The target is a KTSC domain-containing protein from Kroppenstedtia.

Target sequence: MEDSRYDYDLEKVSYDDLKEILACGREIEFYYKGVRYSITHVASGFSLCRYHSPDPWNFPDDQELLKKARIDGKSLKKIWGEVTVEEIF

Starting nanobody, numbered sequentially along the chain: EVQLVESGGRLVRTGGSLRLSCAASGSTDGIYKRGWFRQAPGKEREVVALIQFDPNGTWHADFVKGRFTISRDNAKNTVYLQMNSLKPEDTAVYYCAARDGEDGGAYWGQGTQVTVSS

This is the structural model for those sequences.
Amino acid sequence: MEDSRYDYDLEKVSYDDLKEILACGREIEFYYKGVRYSITHVASGFSLCRYHSPDPWNFPDDQELLKKARIDGKSLKKIWGEVTVEEIF
Amino acid sequence: EVQLVESGGRLVRTGGSLRLSCAASGSTDGIYKRGWFRQAPGKEREVVALIQFDPNGTWHADFVKGRFTISRDNAKNTVYLQMNSLKPEDTAVYYCAARDGEDGGAYWGQGTQVTVSS
């Protein structure tokens, strides 16, 4: 890409794109099986949260989140093909 | 309903300083977080600095290492990025952005070019 203003097409966000998004310090919201999730900055690193849940899951950085996060017992890598991305901040 | 307009980007020499401004207009009552991002040619857009409202807080990316400071003027509904000790690596289009707390939506400015010559 030569255009410095290119950003993601929300319909074509791969798992490799997710890794780069988090590495750049950005935040993402997505749906998995009808449930909305967010990955956001917090003071201690990154936080994975189910929308409207009081129980966030905090990680010290993007790499630990990608490695250890589970939704329905599955890693983000395993579920990413069934995810719909709603927002990248 | 929220418009963001950046200004202040220009050509500066290595070691120079520059202040970027981001004025917001429209329905801004729900905005809880604003920030500066940058994107150089062929690179991913990355966060530079964030400012959150209630609770108040700021965050700066490690690569700006105390050289850049985000601040705000609530009366003017404007957020600033003070950029000191500029390096050629800081050359990029700088975007301001804002996040609404109610619907999770994001608003983006059109970008302002900063070019740092050696």
């Amino acid at each position: 890409m030569e255009d410095s203003r290119y950003d993601y097409d929300l319909e074509k966000v791969s798992y490799d794109d997710l890794k780069e998004i988090l590495a750049c310090g950005r935040e993402i919201e997505f749906y998995y099986k009808g449930v909305r999730y967010s990955i956001t900055h917090v003071a201690s690193g990154f936080s994975l949260c189910r929308y409207h849940s009081p129980d966030p899951w905090n990680f010290p950085d993007d790499q630990e989140l990608l490695k250890k996060a589970r939704i329905d017992g599955k890693s983000l890598k395993k579920i990413w093909g069934e995810v719909t991305v709603e927002e990248i901040f | 309903e929220v418009q963001l307009v950046e200004s202040g980007g220009r050509l500066v020499r290595t070691g120079g300083s520059l202040r970027l401004s981001c004025a917001a207009s429209g329905s801004t009552d729900g905005i809880y977080k604003r920030g500066w991002f940058r994107q150089a040619p062929g690179k991913e857009r990355e966060v530079v600095a964030l400012i959150q409202f209630d609770p108040n807080g700021t965050w700066h990316a490690d690569f700006v290492k105390g050289r850049f400071t985000i601040s705000r003027d609530n009366a003017k509904n404007t957020v600033y990025l003070q950029m000191n000790s500029l390096k050629p690596e800081d050359t990029a289009v700088y975007y301001c952005a804002a996040r609404d707390g109610e619907d999770g939506g994001a608003y983006w400015g059109q970008g302002t070019q900063v070019t740092v010559s050696s």

Nothing was measured in a lab: the structures are computed, and each effect is judged from the predicted interface.

Step 1. In the binder's CDR3, Arg99 forms salt bridges with target Glu27 and Glu29 and rests against Phe89, while binder Gly104 grazes target Glu29, Arg36 and Glu87. Does Arg99Met + Gly104Glu compromise recognition of the target?

Prediction: Yes, severely, and the starting design remains the current lead. The variant has no reliable placement on the target. Removing a positive charge and adding a negative one probably suits this acidic patch badly, though the two effects cannot be separated.

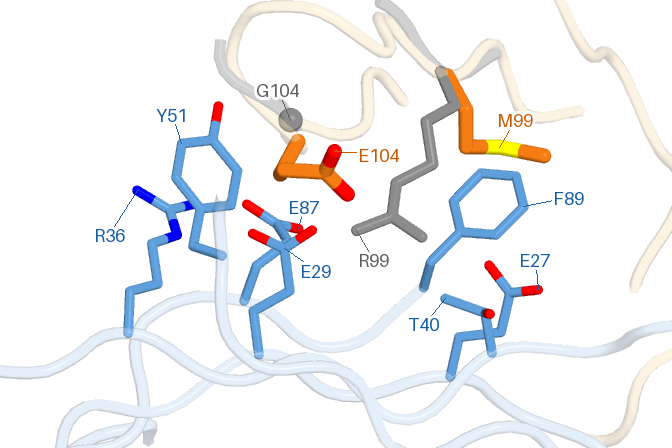
Arg99Met + Gly104Glu overlaid on the earlier pose near target Glu27, Glu29, Arg36, Glu87 and Phe89, with old side chains gray, new ones orange and target residues blue. Here and below, any dashes link polar atoms that lie close in one sampled model; the text goes by what most predictions agree on, which may be fewer bonds.

Step 2. Binder Lys33, in CDR1, pairs with target Glu27, and binder Arg99 with target Glu27 and Glu29; both touch target Phe89. How does Lys33Val + Arg99Tyr look for binding?

Prediction: Poor; modelled binding deteriorates sharply, and the pair is dropped. No convincing complex emerges. Valine and tyrosine could lie against an aromatic ring, but neither can form a salt bridge, which is the likely problem.

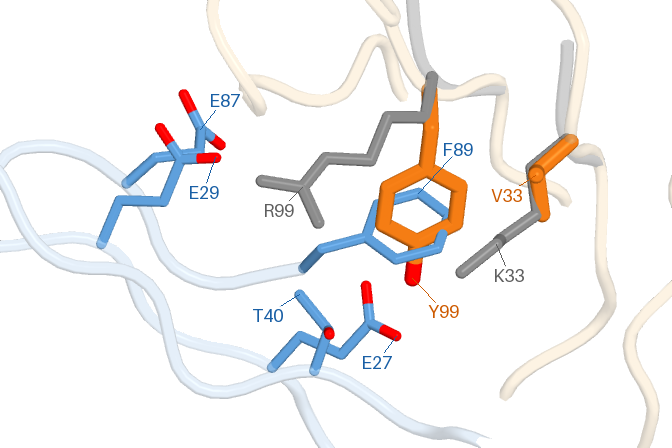
Lys33Val + Arg99Tyr overlaid on the earlier pose, with target Glu27, Glu29 and Phe89.

Step 3. Binder Ala106, in CDR3, sits against target Phe89. Could you kindly advise me whether Ala106Ser weakens or strengthens this binder's grip?

Prediction: It strengthens the predicted grip, and this variant becomes the current lead. Serine keeps the ring contact and adds a hydrogen bond to target Glu87. Its hydroxyl seems to gain a polar partner for very little extra bulk.

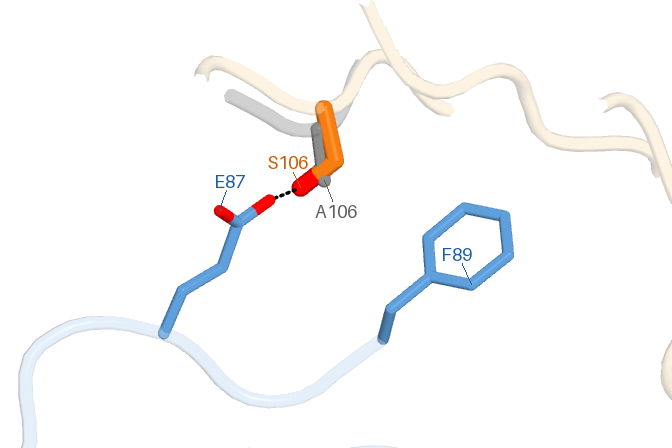
Ala106Ser with target Glu87 and Phe89.

Step 4. Binder Gly104 only brushes target Arg36 and Glu87. I'm worried Gly104Tyr might wreck binding. Should I be?

Prediction: Yes, binding is predicted to worsen greatly, so glycine stays. The variant cannot be positioned with confidence. The slight original contacts do not explain this; perhaps the loop needs glycine's backbone freedom or has no room for a large side chain.

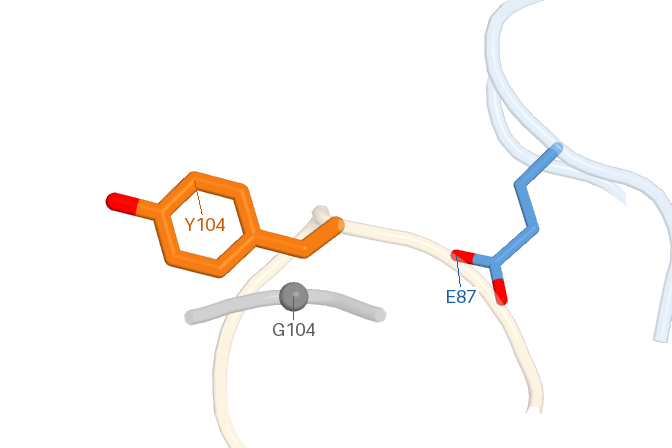
Gly104Tyr overlaid on the earlier pose, with target Glu87.

Step 5. Binder Trp59, in CDR2, lies against target His41. Does Trp59Gln make this binder stickier to the target?

Prediction: No, it is expected to be far less sticky, and tryptophan is kept. No dependable bound arrangement appears. A flexible, polar glutamine probably cannot replace the broad, flat surface that tryptophan offers the histidine.

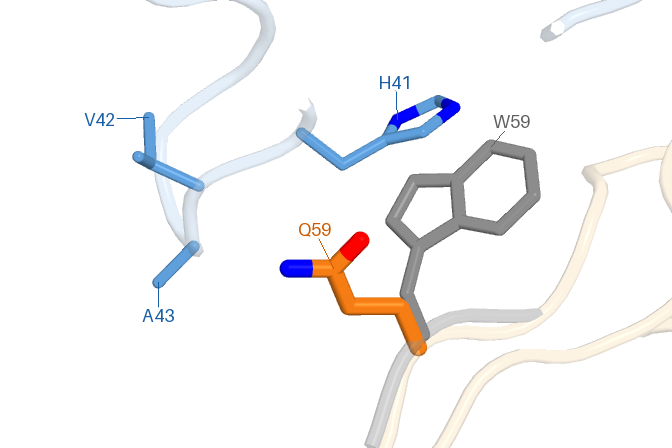
Trp59Gln overlaid on the earlier pose, with target His41, Val42 and Ala43.

Step 6. Binder Ser106 hydrogen-bonds to target Glu87 and touches Phe89. Does Ser106Gly compromise recognition of the target?

Prediction: Yes, computed recognition is badly compromised, and serine stays. Where the variant would sit is uncertain. Glycine removes the hydroxyl and even the small contact surface that alanine supplied, and it may also loosen the loop.

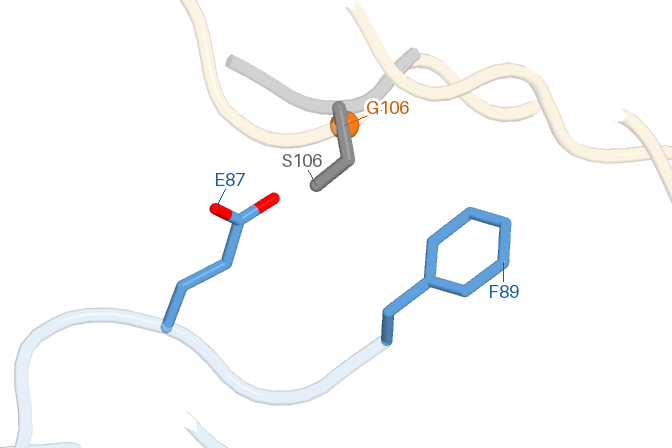
Ser106Gly overlaid on the earlier pose, with target Glu87 and Phe89.

Step 7. Binder Arg34, in CDR1, has no consistent target contact. Binder Arg99 now forms salt bridges with target Glu27, Glu29 and Glu87 and leans on Phe89. How does Arg34Ala + Arg99Lys look for binding?

Prediction: Promising: modelled binding improves, and both mutations join Ser106 in the current lead. Lysine keeps the contacts with target Glu27, Glu29 and Phe89 but not the bridge to Glu87, while binder Ala34 gains no partner. These contacts do not explain the gain. Lysine may fit better, or alanine may help the binder's own structure, but neither can take the credit alone.

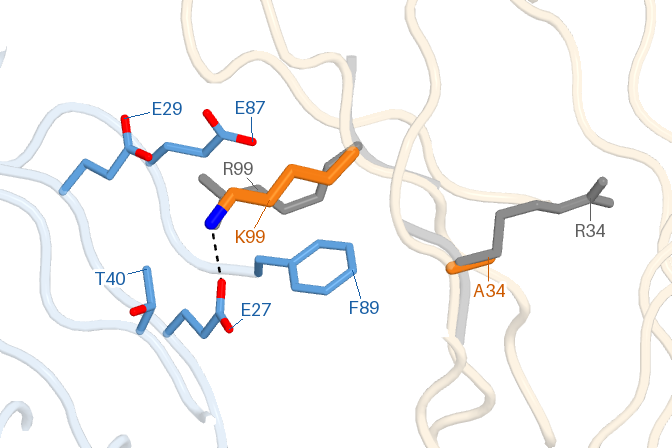
Arg34Ala + Arg99Lys with target Glu27, Glu29, Glu87 and Phe89.

Step 8. Binder Leu50, in CDR2, touches target His41, and binder Ser106 now hydrogen-bonds to target Glu87 through both backbone and side chain. Could you advise me whether Leu50Tyr + Ser106Asn weakens or strengthens the grip?

Prediction: Neither; the computed grip is essentially unchanged, and the current lead stands. Tyrosine rests on target His41 and hydrogen-bonds to its backbone, while asparagine bonds to target Glu87 and touches Phe89. Binder Lys99, however, loses its salt bridge to target Glu29, so gains and losses may cancel.

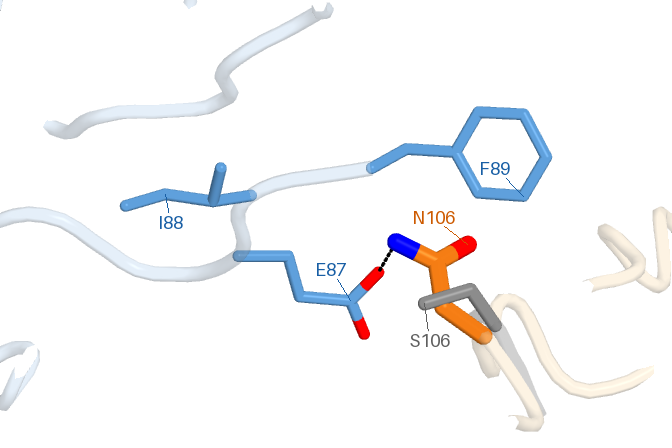
Ser106Asn with target Glu87, Ile88 and Phe89.

Step 9. Binder Trp59 contacts target His41, and binder Ser106 bonds to target Glu87. Should I worry that Trp59Val + Ser106Asp might wreck binding?

Prediction: Binding is predicted to worsen, so neither mutation is kept. The binder sits differently, with valine against target Tyr6 and Cys24 and aspartate lacking a steady partner. Loss of the large ring and repulsion from target Glu87 could each disfavor the earlier arrangement.

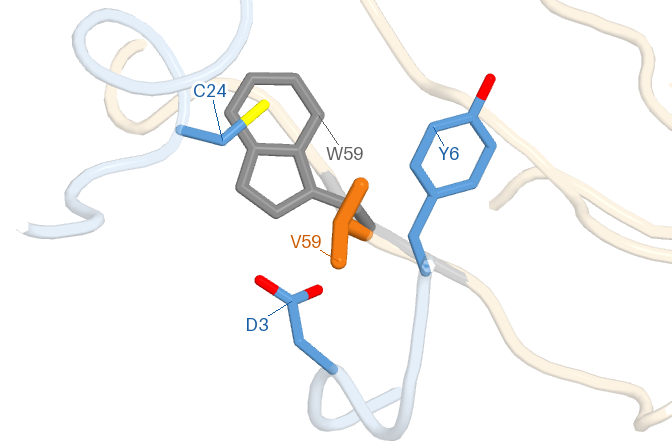
Trp59Val with the old binder overlaid on the new pose, near target Asp3, Tyr6 and Cys24.

Step 10. Binder Lys33 pairs with target Glu27 and hydrogen-bonds to the His41 backbone. Binder Lys99 pairs with target Glu27 and Glu29 and touches Phe89. Does Lys33Asn + Lys99Asn make the binder stickier?

Prediction: No, much less sticky in the model, and both lysines stay. No trustworthy complex forms. Asparagine is short and neutral, so it probably lacks both the reach and the charge to engage these glutamates.

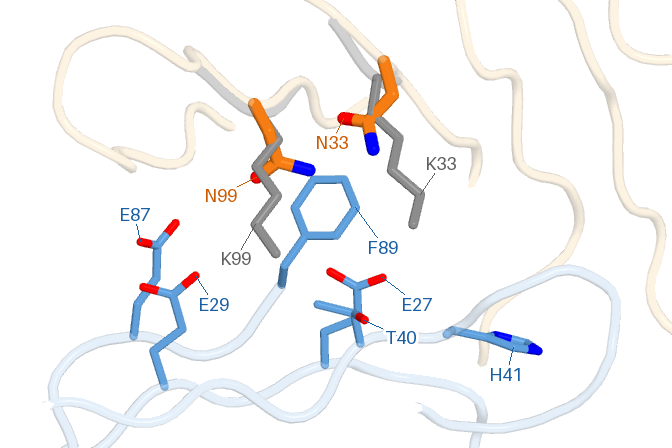
Lys33Asn + Lys99Asn overlaid on the earlier pose, with target Glu27, Glu29, His41 and Phe89.

Step 11. Binder Ser106 holds target Glu87 through hydrogen bonds. Does Ser106Glu compromise recognition of the target?

Prediction: Yes, predicted recognition suffers heavily, and serine is retained. The binder finds no clear position. Glutamate would put one negative charge beside another, and such repulsion would also fit the decline of the aspartate variant in step 9.

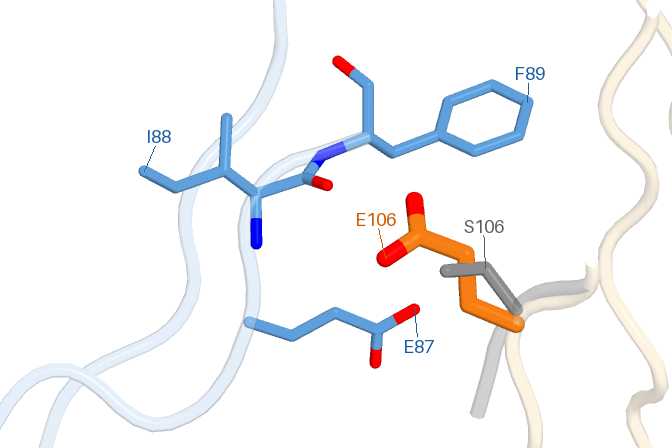
Ser106Glu overlaid on the earlier pose, with target Glu87, Ile88 and Phe89.

Step 12. Binder Ala97, at the base of CDR3, nestles against target Phe89. How does Ala97Ser look for binding?

Prediction: Poor; computed binding deteriorates, and alanine stays. The binder changes pose, leaving the serine without a lasting target contact. A hydroxyl is probably costly to bury against the ring, whereas the same swap at binder position 106 found a glutamate to bond with.

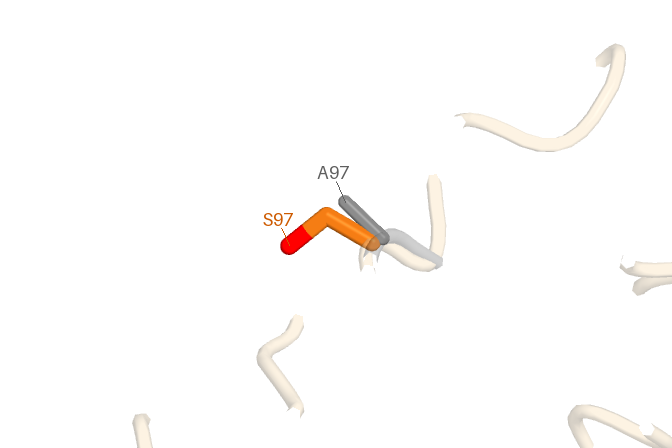
Ala97Ser with the old binder overlaid on the new pose.

Step 13. Binder Trp59 rests on target His41, while binder Lys99 meets target Glu27, Glu29 and Phe89. Could you kindly tell me whether Trp59Asn + Lys99Gln weakens or strengthens the grip?

Prediction: It greatly weakens the expected grip, leaving the current lead unchanged. There is no credible bound structure to inspect. An aromatic surface and a positive charge vanish together; replacing the tryptophan alone was already very costly, so the lysine's share is unknown.

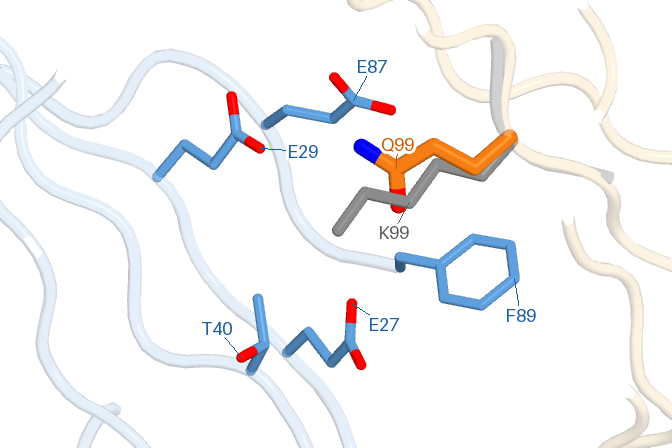
Lys99Gln overlaid on the earlier pose, with target Glu27, Glu29 and Phe89.

Step 14. Binder Ala97 touches target Phe89, and binder Gly105, also in CDR3, just skims target Glu87. I'm worried Ala97Leu + Gly105Lys might wreck binding. Should I be?

Prediction: Yes, binding is predicted to fall steeply, and the pair is set aside. The placement becomes unreliable. Although lysine might attract the glutamate, leucine may crowd the ring, and losing glycine may strain the loop.

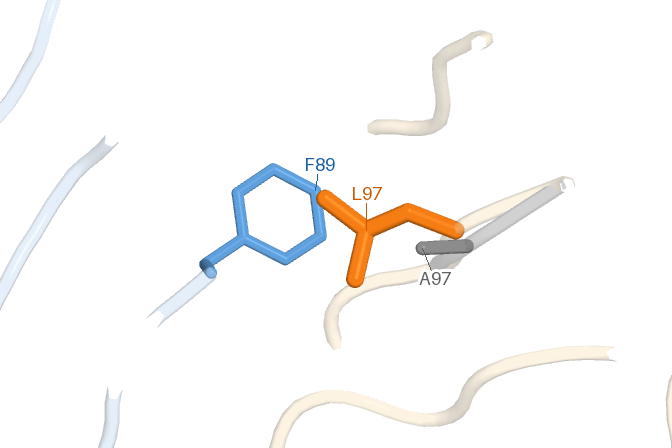
Ala97Leu overlaid on the earlier pose, with target Phe89.

Step 15. Binder Ala97 presents just a methyl group to target Phe89. Does Ala97Val make the binder stickier?

Prediction: No, it is modelled as far less sticky, so alanine remains. No well-defined complex results. Valine is nonpolar too, which points to its branched bulk as the trouble. Together with the serine and leucine variants, this suggests a tight, nonpolar space.

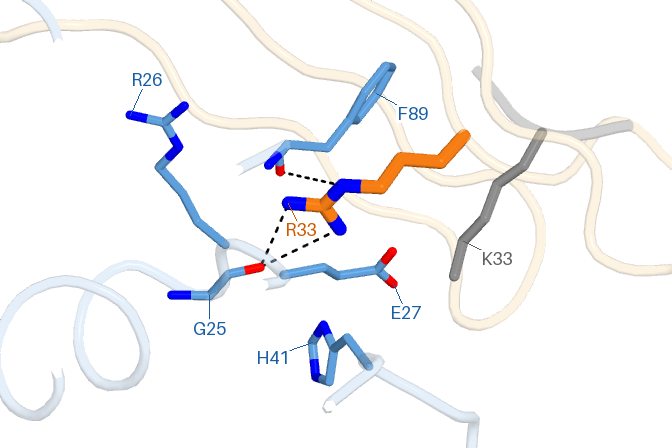
Ala97Val with target Phe89.

Step 16. Binder Lys33 makes a salt bridge to target Glu27 and a hydrogen bond to the His41 backbone. Does Lys33Arg compromise recognition of the target?

Prediction: Yes, modelled recognition drops drastically, and lysine is kept. The variant has no secure position on the target. Since the positive charge is preserved, shape probably matters: arginine's wider, flat tip may not fit where lysine's compact amino group does.

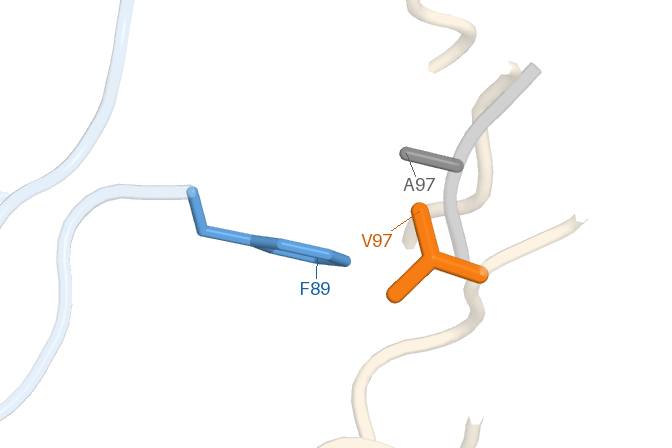
Lys33Arg with target Gly25, Arg26, Glu27, His41 and Phe89.

Step 17. Binder Leu50 lies against target His41, while binder Gly57, also in CDR2, has no regular target contact. How does Leu50Phe + Gly57Ser look for binding?

Prediction: Promising: predicted binding improves, and this variant becomes the current lead. Phenylalanine covers target His41 and Val42, and binder Trp59 now also reaches target Ala43. Broader aromatic packing is a plausible cause. The serine makes no steady target contact but could shape the loop, so the gain belongs to the pair.

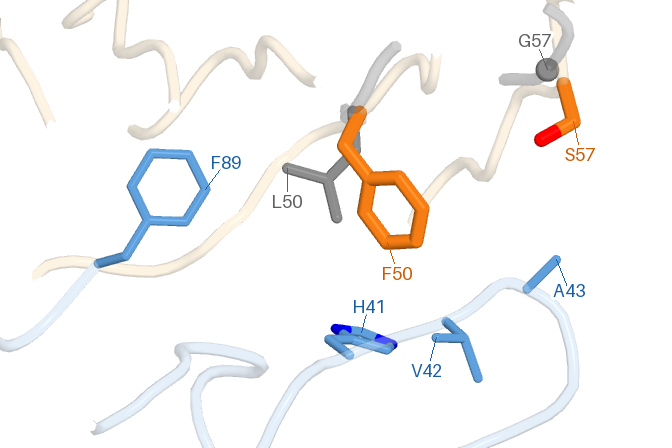
Leu50Phe + Gly57Ser with target His41, Val42, Ala43 and Phe89.

Which design comes out best overall?

It carries Arg34Ala + Leu50Phe + Gly57Ser + Arg99Lys + Ala106Ser. Its predicted binding is far better than the starting design's, and its interface is modelled with confidence.

Final sequence: EVQLVESGGRLVRTGGSLRLSCAASGSTDGIYKAGWFRQAPGKEREVVAFIQFDPNSTWHADFVKGRFTISRDNAKNTVYLQMNSLKPEDTAVYYCAAKDGEDGGSYWGQGTQVTVSS

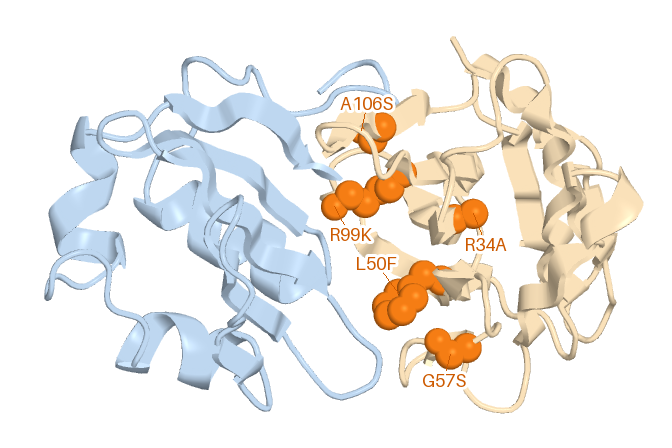
The whole final complex, with the target pale blue, the binder pale orange and side chains that differ from the start as orange spheres.

What does this target want from a binder?

The predictions favor positive charges facing target Glu27 and Glu29, supplied by lysines at binder positions 33 and 99. Arginine is workable at 99 but strongly disfavored at 33. Beside target Phe89, they favor a small, nonpolar alanine at binder position 97. Binder position 106 does best with a small, neutral hydrogen-bond donor for target Glu87: serine is preferred to alanine or glycine, and asparagine appears tolerated alongside binder Tyr50. Over target His41, Val42 and Ala43, the favored design places the aromatic rings of binder Phe50 and Trp59.

The framework also carries part of the modelled interface, though no step varies it. Binder Phe37 and Trp108 touch target Phe89, binder Glu44 hydrogen-bonds to target Tyr8, binder Arg45 forms a salt bridge with target Asp7, and binder Val47 bonds backbone to backbone with target Cys24.

On the binder, the predictions argue against acidic residues at 106, extra bulk or polarity at 97, and smaller replacements for Trp59. Every variant that neutralizes position 33 or 99, or replaces Gly104 or Gly105, also fares much worse, though among those changes only Gly104Tyr is tested alone.